The target is a thioredoxin-like [2Fe-2S] ferredoxin.

Target sequence: MLFVEVCVGSSCHLKGAPEIVELLQKNIAENHLEDDIVLAGSFCAGKCNRVGVTITVGDTIYTGITKEGFKDFWCDTILPALEKSKEE

Starting antibody Fv, numbered sequentially along each chain: VH: EVQLVQSGAEVKKPGSSVKVSCKASGGTFGMFFDSWVRQAPGQGLEWMGVILSILQTTNYAQKFQGRVTITADESTSTAYMELSSLRSEDTAVYYCARWTFYETPKVYWGQGTLVTVSS VL: NFMLTQPHSVSESPGKTVTISCTRSSGSIDSLYVQWYQQRPGSAPTTVIYETSKRPSGVPDRFSGSIDSSSNSASLTISGLKTEDEADYYCQSEETSTLSWVFGGGTKLTVL

Folding the sequences together gives this model.
Amino acid sequence: MLFVEVCVGSSCHLKGAPEIVELLQKNIAENHLEDDIVLAGSFCAGKCNRVGVTITVGDTIYTGITKEGFKDFWCDTILPALEKSKEE
Amino acid sequence: EVQLVQSGAEVKKPGSSVKVSCKASGGTFGMFFDSWVRQAPGQGLEWMGVILSILQTTNYAQKFQGRVTITADESTSTAYMELSSLRSEDTAVYYCARWTFYETPKVYWGQGTLVTVSS
Amino acid sequence: NFMLTQPHSVSESPGKTVTISCTRSSGSIDSLYVQWYQQRPGSAPTTVIYETSKRPSGVPDRFSGSIDSSSNSASLTISGLKTEDEADYYCQSEETSTLSWVFGGGTKLTVL
């Protein structure tokens, strides 16, 4: 079970969050990972002038996640973290 | 343009609960934030809490923590605010105030719901 | 947490200009977006300024919003006052870490 938490804090960052949440939900559904990944939101500390979305994957925090960078993030970060979570 | 319609006025006894609904029509729908704000007679606006619809993420004002529950149904564009253990000082007009990602990023207000708490 | 402080009331004559202040108690006003709401008696609030200085469609350009870093305040300015502008006005902002809302105490505008 992998926990993926999207920061939905500051209103300045919210314009990027809908697309990232939709991409996460789509990839979870298309890969049949609804039982393997828990997607949640949080009102974590955010700064109005930051670019991109902050996402916590397991215990690791990633900042600056954008729509343009999402495919690499999914393939290079989320999927490997999911495989590692299954070994533990 | 987004229009928010709230459920009708209610009269409640102390110690009971009230659940107010807020449904959007018009505009583009999807993920939204819904804040609840109340106004006692002759008083200013008081924030109660907020929900993000799609992730059901909530934050409540400290004053209402433990008494307020905000829920959302993204598929119907409806949010609900439930306030428990009602007291006479909870008599107020309750507003939903909504911000969406798909419209002008201004706050849209419901028409208000009067909740009267009397013995 | 911070507070937003507004004057209790302001008044001015039709055709004149009024400014309503909204002062932040701690932290910088520059780090916040400020909204302004108009509330006529018996009615729900409506947004007249969002993102500190932007007007929604349908709000006259005689309504403007600004900030002043030296006084740590936001201002709503209404020029060419009309009797229909008589209302309560609230500023509002949010804490960046929680999306918690903070309202000013409200200002009653009287148009004499």

Every structure and change in binding described here is computed rather than measured.

## Variant 1

On the heavy chain (H:), H:T57 touches target residues V8, G41 and F43, and H:F101 touches L14 and P18; target residues carry no prefix. Any binding penalty from H:T57->I with H:F101->W?

Prediction: None, and no bonus either. Isoleucine keeps threonine's partners, while tryptophan meets H13 instead, and light-chain (L:) contacts with S10 lapse. The starting antibody remains the working design.

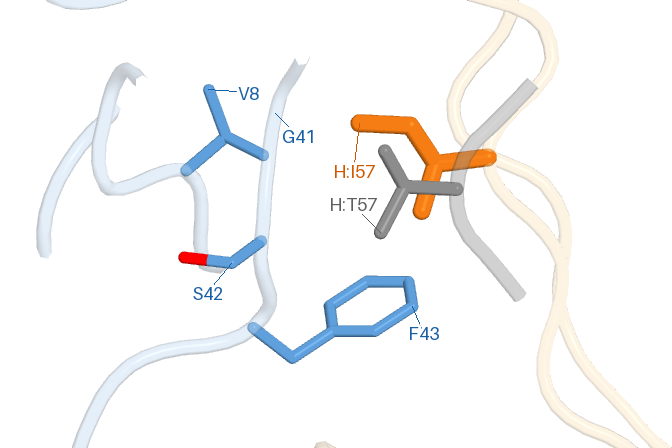
H:T57->I, old side chain gray and new orange, with target V8, G41, S42 and F43 in blue. Here and below, any dashes link polar atoms that lie close in one sampled model; the text goes by what most predictions agree on, which may be fewer bonds.

## Variant 2

H:F33 rests against L14, and H:T57 against V8, G41 and F43. How does H:F33->L with H:T57->I look for binding?

Prediction: Unremarkable, with binding about unchanged. Leucine only grazes L14, and isoleucine holds G41 and F43 without V8. Contacts with S10, V21 and A45 also fade, apparently at little net cost. Neither mutation is kept.

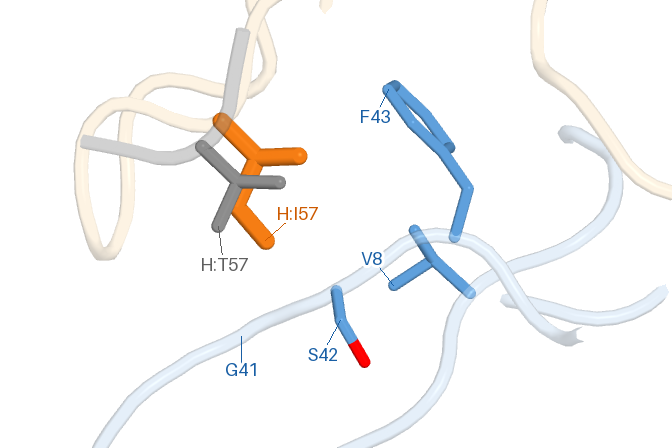
H:T57->I beside target V8, G41, S42 and F43.

## Variant 3

H:L55 nestles among V21, L39, A40 and G41, while H:Y102 hydrogen-bonds to E22. Is it true that H:L55->G with H:Y102->R would leave binding unaffected?

Prediction: No, binding would drop. No reliable bound structure emerges. Glycine plausibly leaves a hydrophobic patch uncovered, though replacing the tyrosine could also contribute.

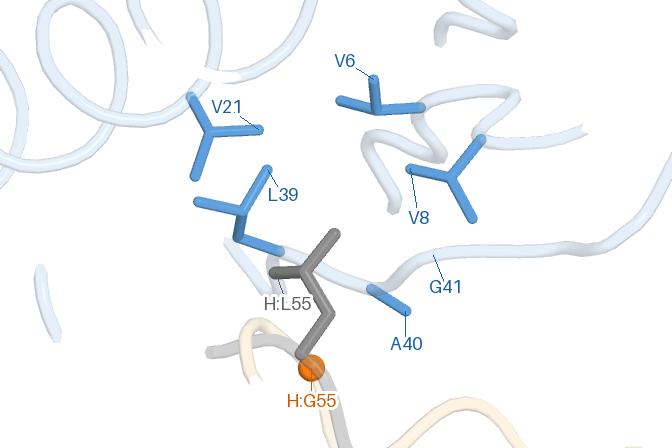
H:L55->G overlaid on the working design's pose, near target V21, L39, A40 and G41.

## Variant 4

H:I54 touches V21, and L:T96 shares a backbone hydrogen bond with S10. Consider H:I54->W with L:T96->H. Does the pair raise, lower or preserve binding?

Prediction: Lowers it sharply. The complex is too uncertain for contacts to be read. Either ring may be hard to accommodate where a compact, branched side chain fits.

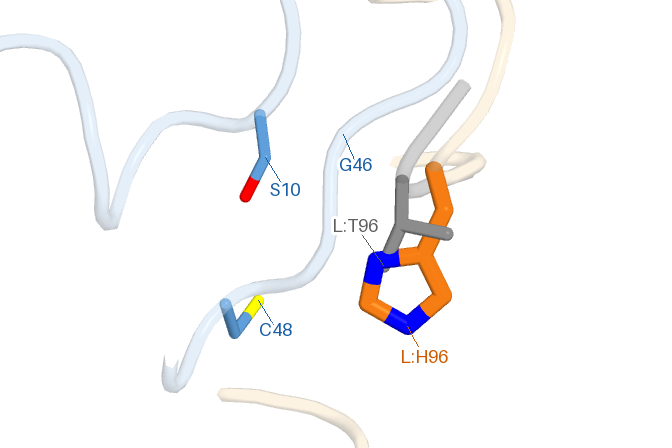
L:T96->H overlaid on the working design's pose, near target S10, G46 and C48.

## Variant 5

H:N59 leans on F43, which H:T58 merely brushes. Will the target be bound less tightly after H:T58->A and H:N59->F?

Prediction: Yes, less tightly. Placing a ring beside F43 might suggest stacking, but no dependable pose supports that. Crowding or an altered CDR-H2 shape are possible causes.

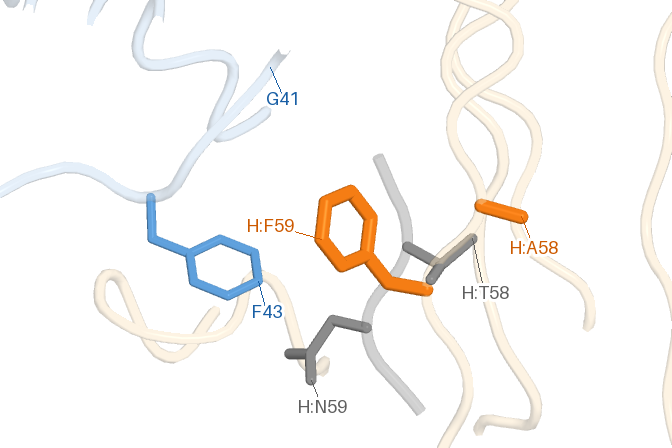
H:N59->F and H:T58->A with target G41 and F43.

## Variant 6

H:F101 lies against L14 and P18, whereas L:E51 has no consistent target partner. Any binding penalty from H:F101->M with L:E51->W?

Prediction: Yes, a penalty. The binding geometry is unresolved. Flexible methionine may cover this helical surface less well than a ring, or tryptophan may disturb neighbouring antibody loops.

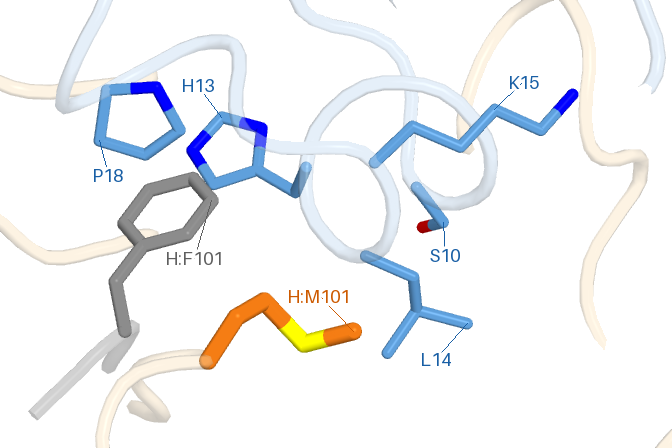
H:F101->M with target S10, H13, L14, K15 and P18.

## Variant 7

H:L52 meets V8, and H:L55 covers V21 and the L39–G41 strand. How does H:L52->I with H:L55->V look for binding?

Prediction: Very poor; binding deteriorates greatly. Without a trustworthy pose, the reason is conjecture. Both replacements stay hydrophobic but branch closer to the backbone, and valine is shorter, so shape and reach may matter.

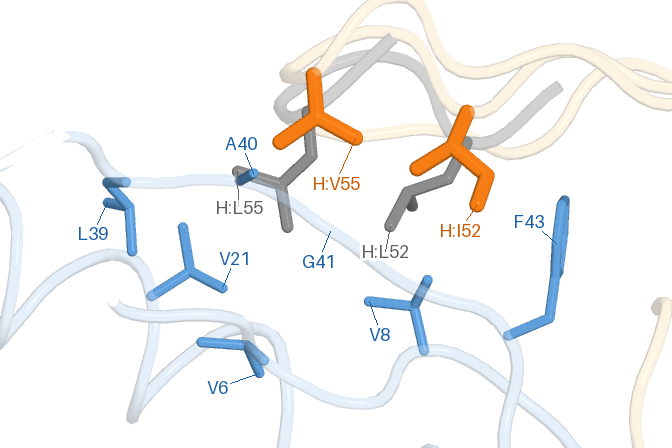
H:L55->V and H:L52->I with target V8, V21, L39 and F43.

## Variant 8

L:T96 bonds to the S10 backbone, and L:L99 touches G9, S10 and F43. Is it true that L:T96->Q with L:L99->I would leave binding unaffected?

Prediction: Yes, essentially unaffected. The antibody repositions, with glutamine against G46 and isoleucine retaining only F43, suggesting that CDR-L3 has alternative ways to sit. The working design is still the starting sequence.

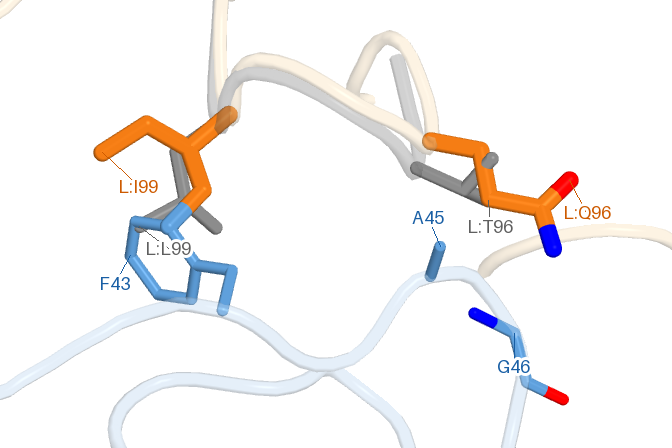
L:L99->I and L:T96->Q near target F43, A45 and G46, with the old binder overlaid on the new pose.

## Variant 9

H:L55 contacts V21, L39, A40 and G41, and L:T96 bonds to the S10 backbone. Consider H:L55->F with L:T96->E. Does the pair raise, lower or preserve binding?

Prediction: Raises it, and both mutations enter the working design. In a shifted pose, phenylalanine keeps leucine's partners, and glutamate pairs backbone to backbone with G46. H:F33 gains S10, H:L52 gains F43 and H:F101 gains V8, while H:I54 and H:T57 lose some packing.

A broad ring may fill the hydrophobic patch better, consistent with the setbacks involving glycine and valine there, but neither mutation is tested alone.

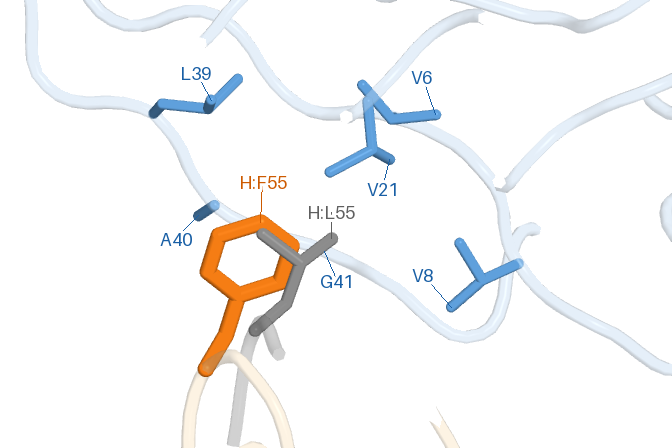
H:L55->F among target V6, V8, V21, L39, A40 and G41.

## Variant 10

H:M31 now touches P18 and V21, while H:T57 touches F43 and hydrogen-bonds to the G41 backbone. Will the target be bound less tightly after H:M31->F and H:T57->L?

Prediction: No, far more tightly, and both are carried forward. The pose moves again. Phenylalanine spans L14, P18 and V21, and leucine gives up the hydrogen bond to lie along S42 and F43. H:F55 gains V8, H:F101 gains E19 and H:Y102 bonds to E22, although some contacts with S10 and F43 disappear.

Fuller nonpolar coverage of helix and strand probably helps, with the credit belonging to the pair.

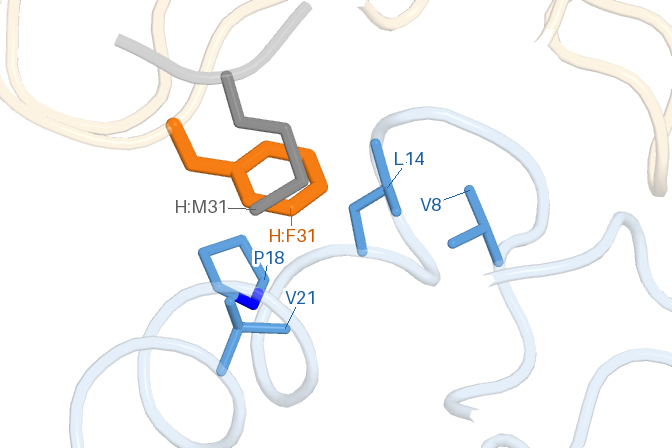
H:M31->F with target V8, L14, P18 and V21.

## Variant 11

In this working design, H:F33 touches S11. L:E96 bonds to the S10 backbone, rests on H13 and forms a salt bridge with R50. Any binding penalty from H:F33->T with L:E96->D?

Prediction: Yes, a large one. The binder shifts, threonine finds no stable partner, and aspartate hydrogen-bonds to S11 instead. Despite its matching charge, aspartate may be too short to reach R50; losing the ring could hurt too.

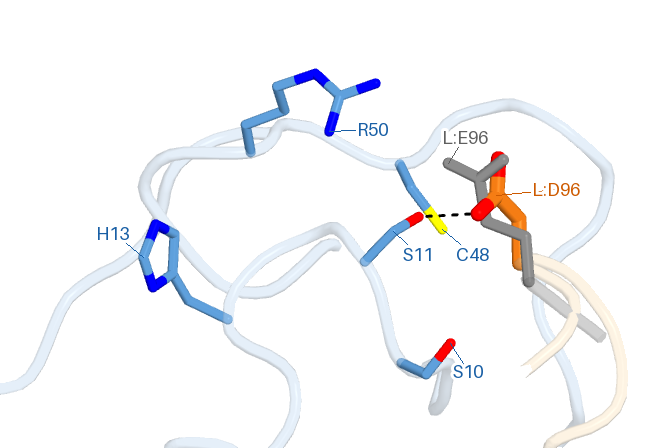
L:E96->D with target S10, S11, H13 and R50.

## Variant 12

L:Y33 contacts C12, and L:S97 sits against C44, their backbones hydrogen-bonded. How does L:Y33->P with L:S97->G look for binding?

Prediction: Poor; binding deteriorates. Proline still meets C12, and glycine bonds to the G9 and C44 backbones, but L:E96 loses its S10 bond and H:F101 leaves E19. Both mutations change backbone flexibility, which may unsettle the loops.

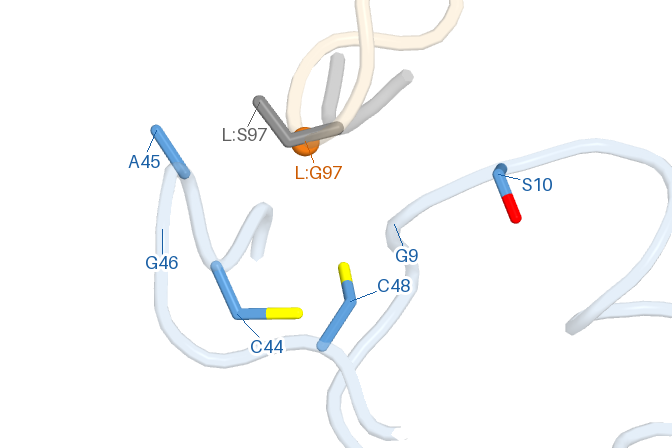
L:S97->G with target G9, S10 and C44.

## Variant 13

H:Y102 lies against E22 and hydrogen-bonds to it, while L:Y33 touches C12. Is it true that H:Y102->G with L:Y33->P would leave binding unaffected?

Prediction: No, binding would drop. Glycine makes no lasting contact, and proline only skims S11 and C12. Contacts with V8, S10 and E19 also lapse, so one or both tyrosines may steady the wider interface.

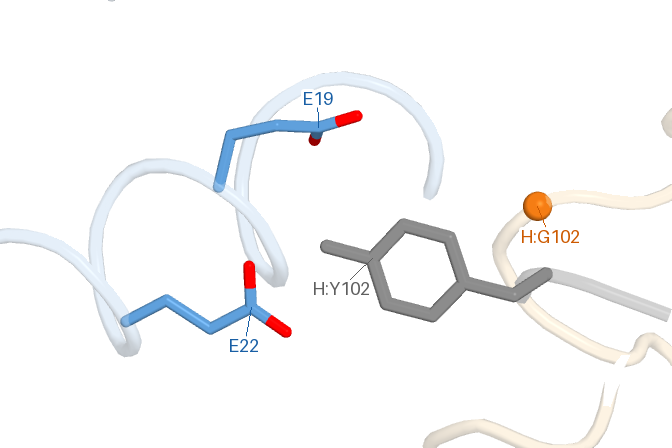
H:Y102->G with target E19 and E22.

## Variant 14

H:F101 covers P18 and E19, and L:S97 touches C44 and bonds to its backbone. Consider H:F101->W with L:S97->G. Does the pair raise, lower or preserve binding?

Prediction: Lowers it. Tryptophan meets L14 and P18 and bonds to the L14 backbone. Glycine trades C44 for G9, and L:E96 loses its S10 bond. Since variant 1 tolerates this tryptophan, glycine is the likelier cause, though the surrounding sequence differs.

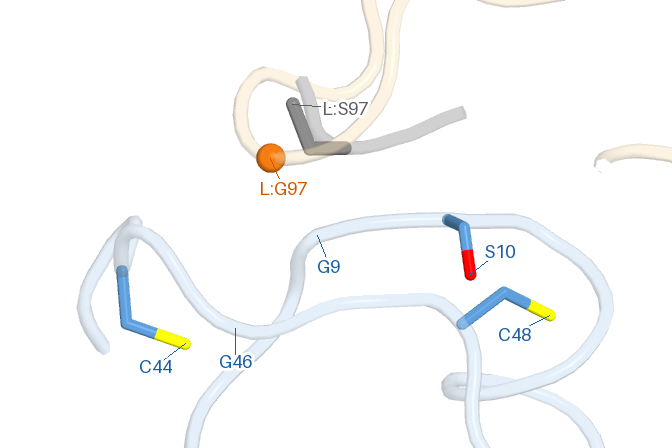
L:S97->G with target G9, S10, C44 and G46.

## Variant 15

H:F31 spans L14, P18 and V21, and L:Y33 contacts C12. Will the target be bound less tightly after H:F31->V and L:Y33->L?

Prediction: Yes, far less tightly. Valine touches P18 and E22 but misses L14 and V21. Leucine meets L14 rather than C12, and the bond from L:E96 to S10 disappears. The smaller side chains probably cannot replace the rings' broad surfaces, though their separate effects are unknown.

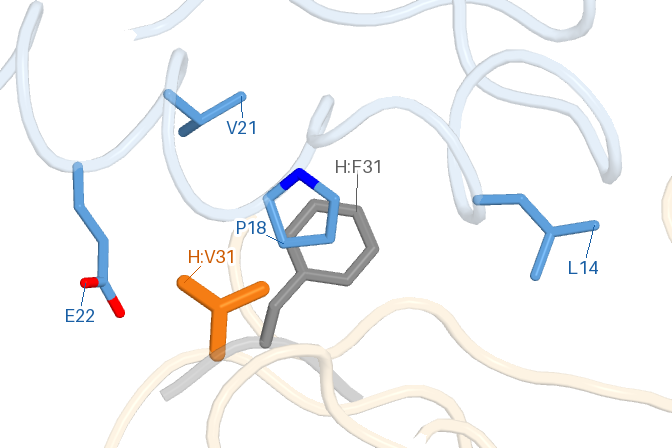
H:F31->V with target L14, P18, V21 and E22.

## What the predictions favor

The best design is variant 10, carrying H:M31->F, H:L55->F, H:T57->L and L:T96->E. It is predicted to bind far better than the start, with moderate confidence in its modelled interface.

Final sequence: VH: EVQLVQSGAEVKKPGSSVKVSCKASGGTFGFFFDSWVRQAPGQGLEWMGVILSIFQLTNYAQKFQGRVTITADESTSTAYMELSSLRSEDTAVYYCARWTFYETPKVYWGQGTLVTVSS VL: NFMLTQPHSVSESPGKTVTISCTRSSGSIDSLYVQWYQQRPGSAPTTVIYETSKRPSGVPDRFSGSIDSSSNSASLTISGLKTEDEADYYCQSEEESTLSWVFGGGTKLTVL

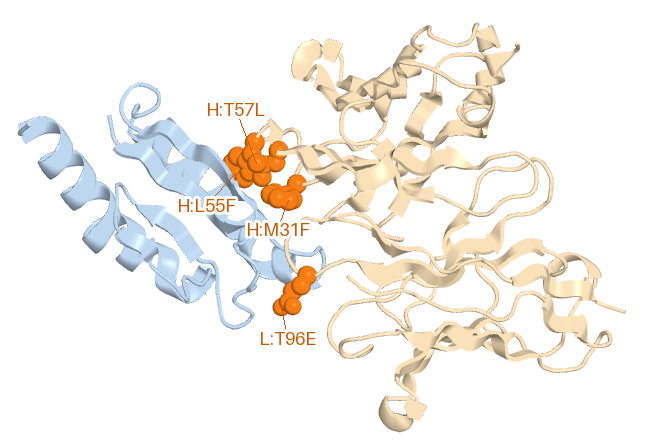
The final complex, target pale blue and binder pale orange, with mutated side chains as orange spheres.

The predictions favor large hydrophobic side chains across the target's helices and strands: H:F31 over L14, P18 and V21, H:F55 over V8, V21 and L39–G41, and H:L57 beside F43. Around these, they favor polar groups with reach, L:E96 toward R50 and H:Y102 toward E22. They also favor keeping L:Y33 against C12 and the CDR-L3 backbone bonded to S10 and C44.

Because the mutations come in pairs, each preference is an inference. With that caution, the predictions argue against shrinking H:F31, H:F55, H:Y102 or L:E96, adding bulky rings at H:I54 or H:N59, and placing proline at L:Y33 or glycine at L:S97.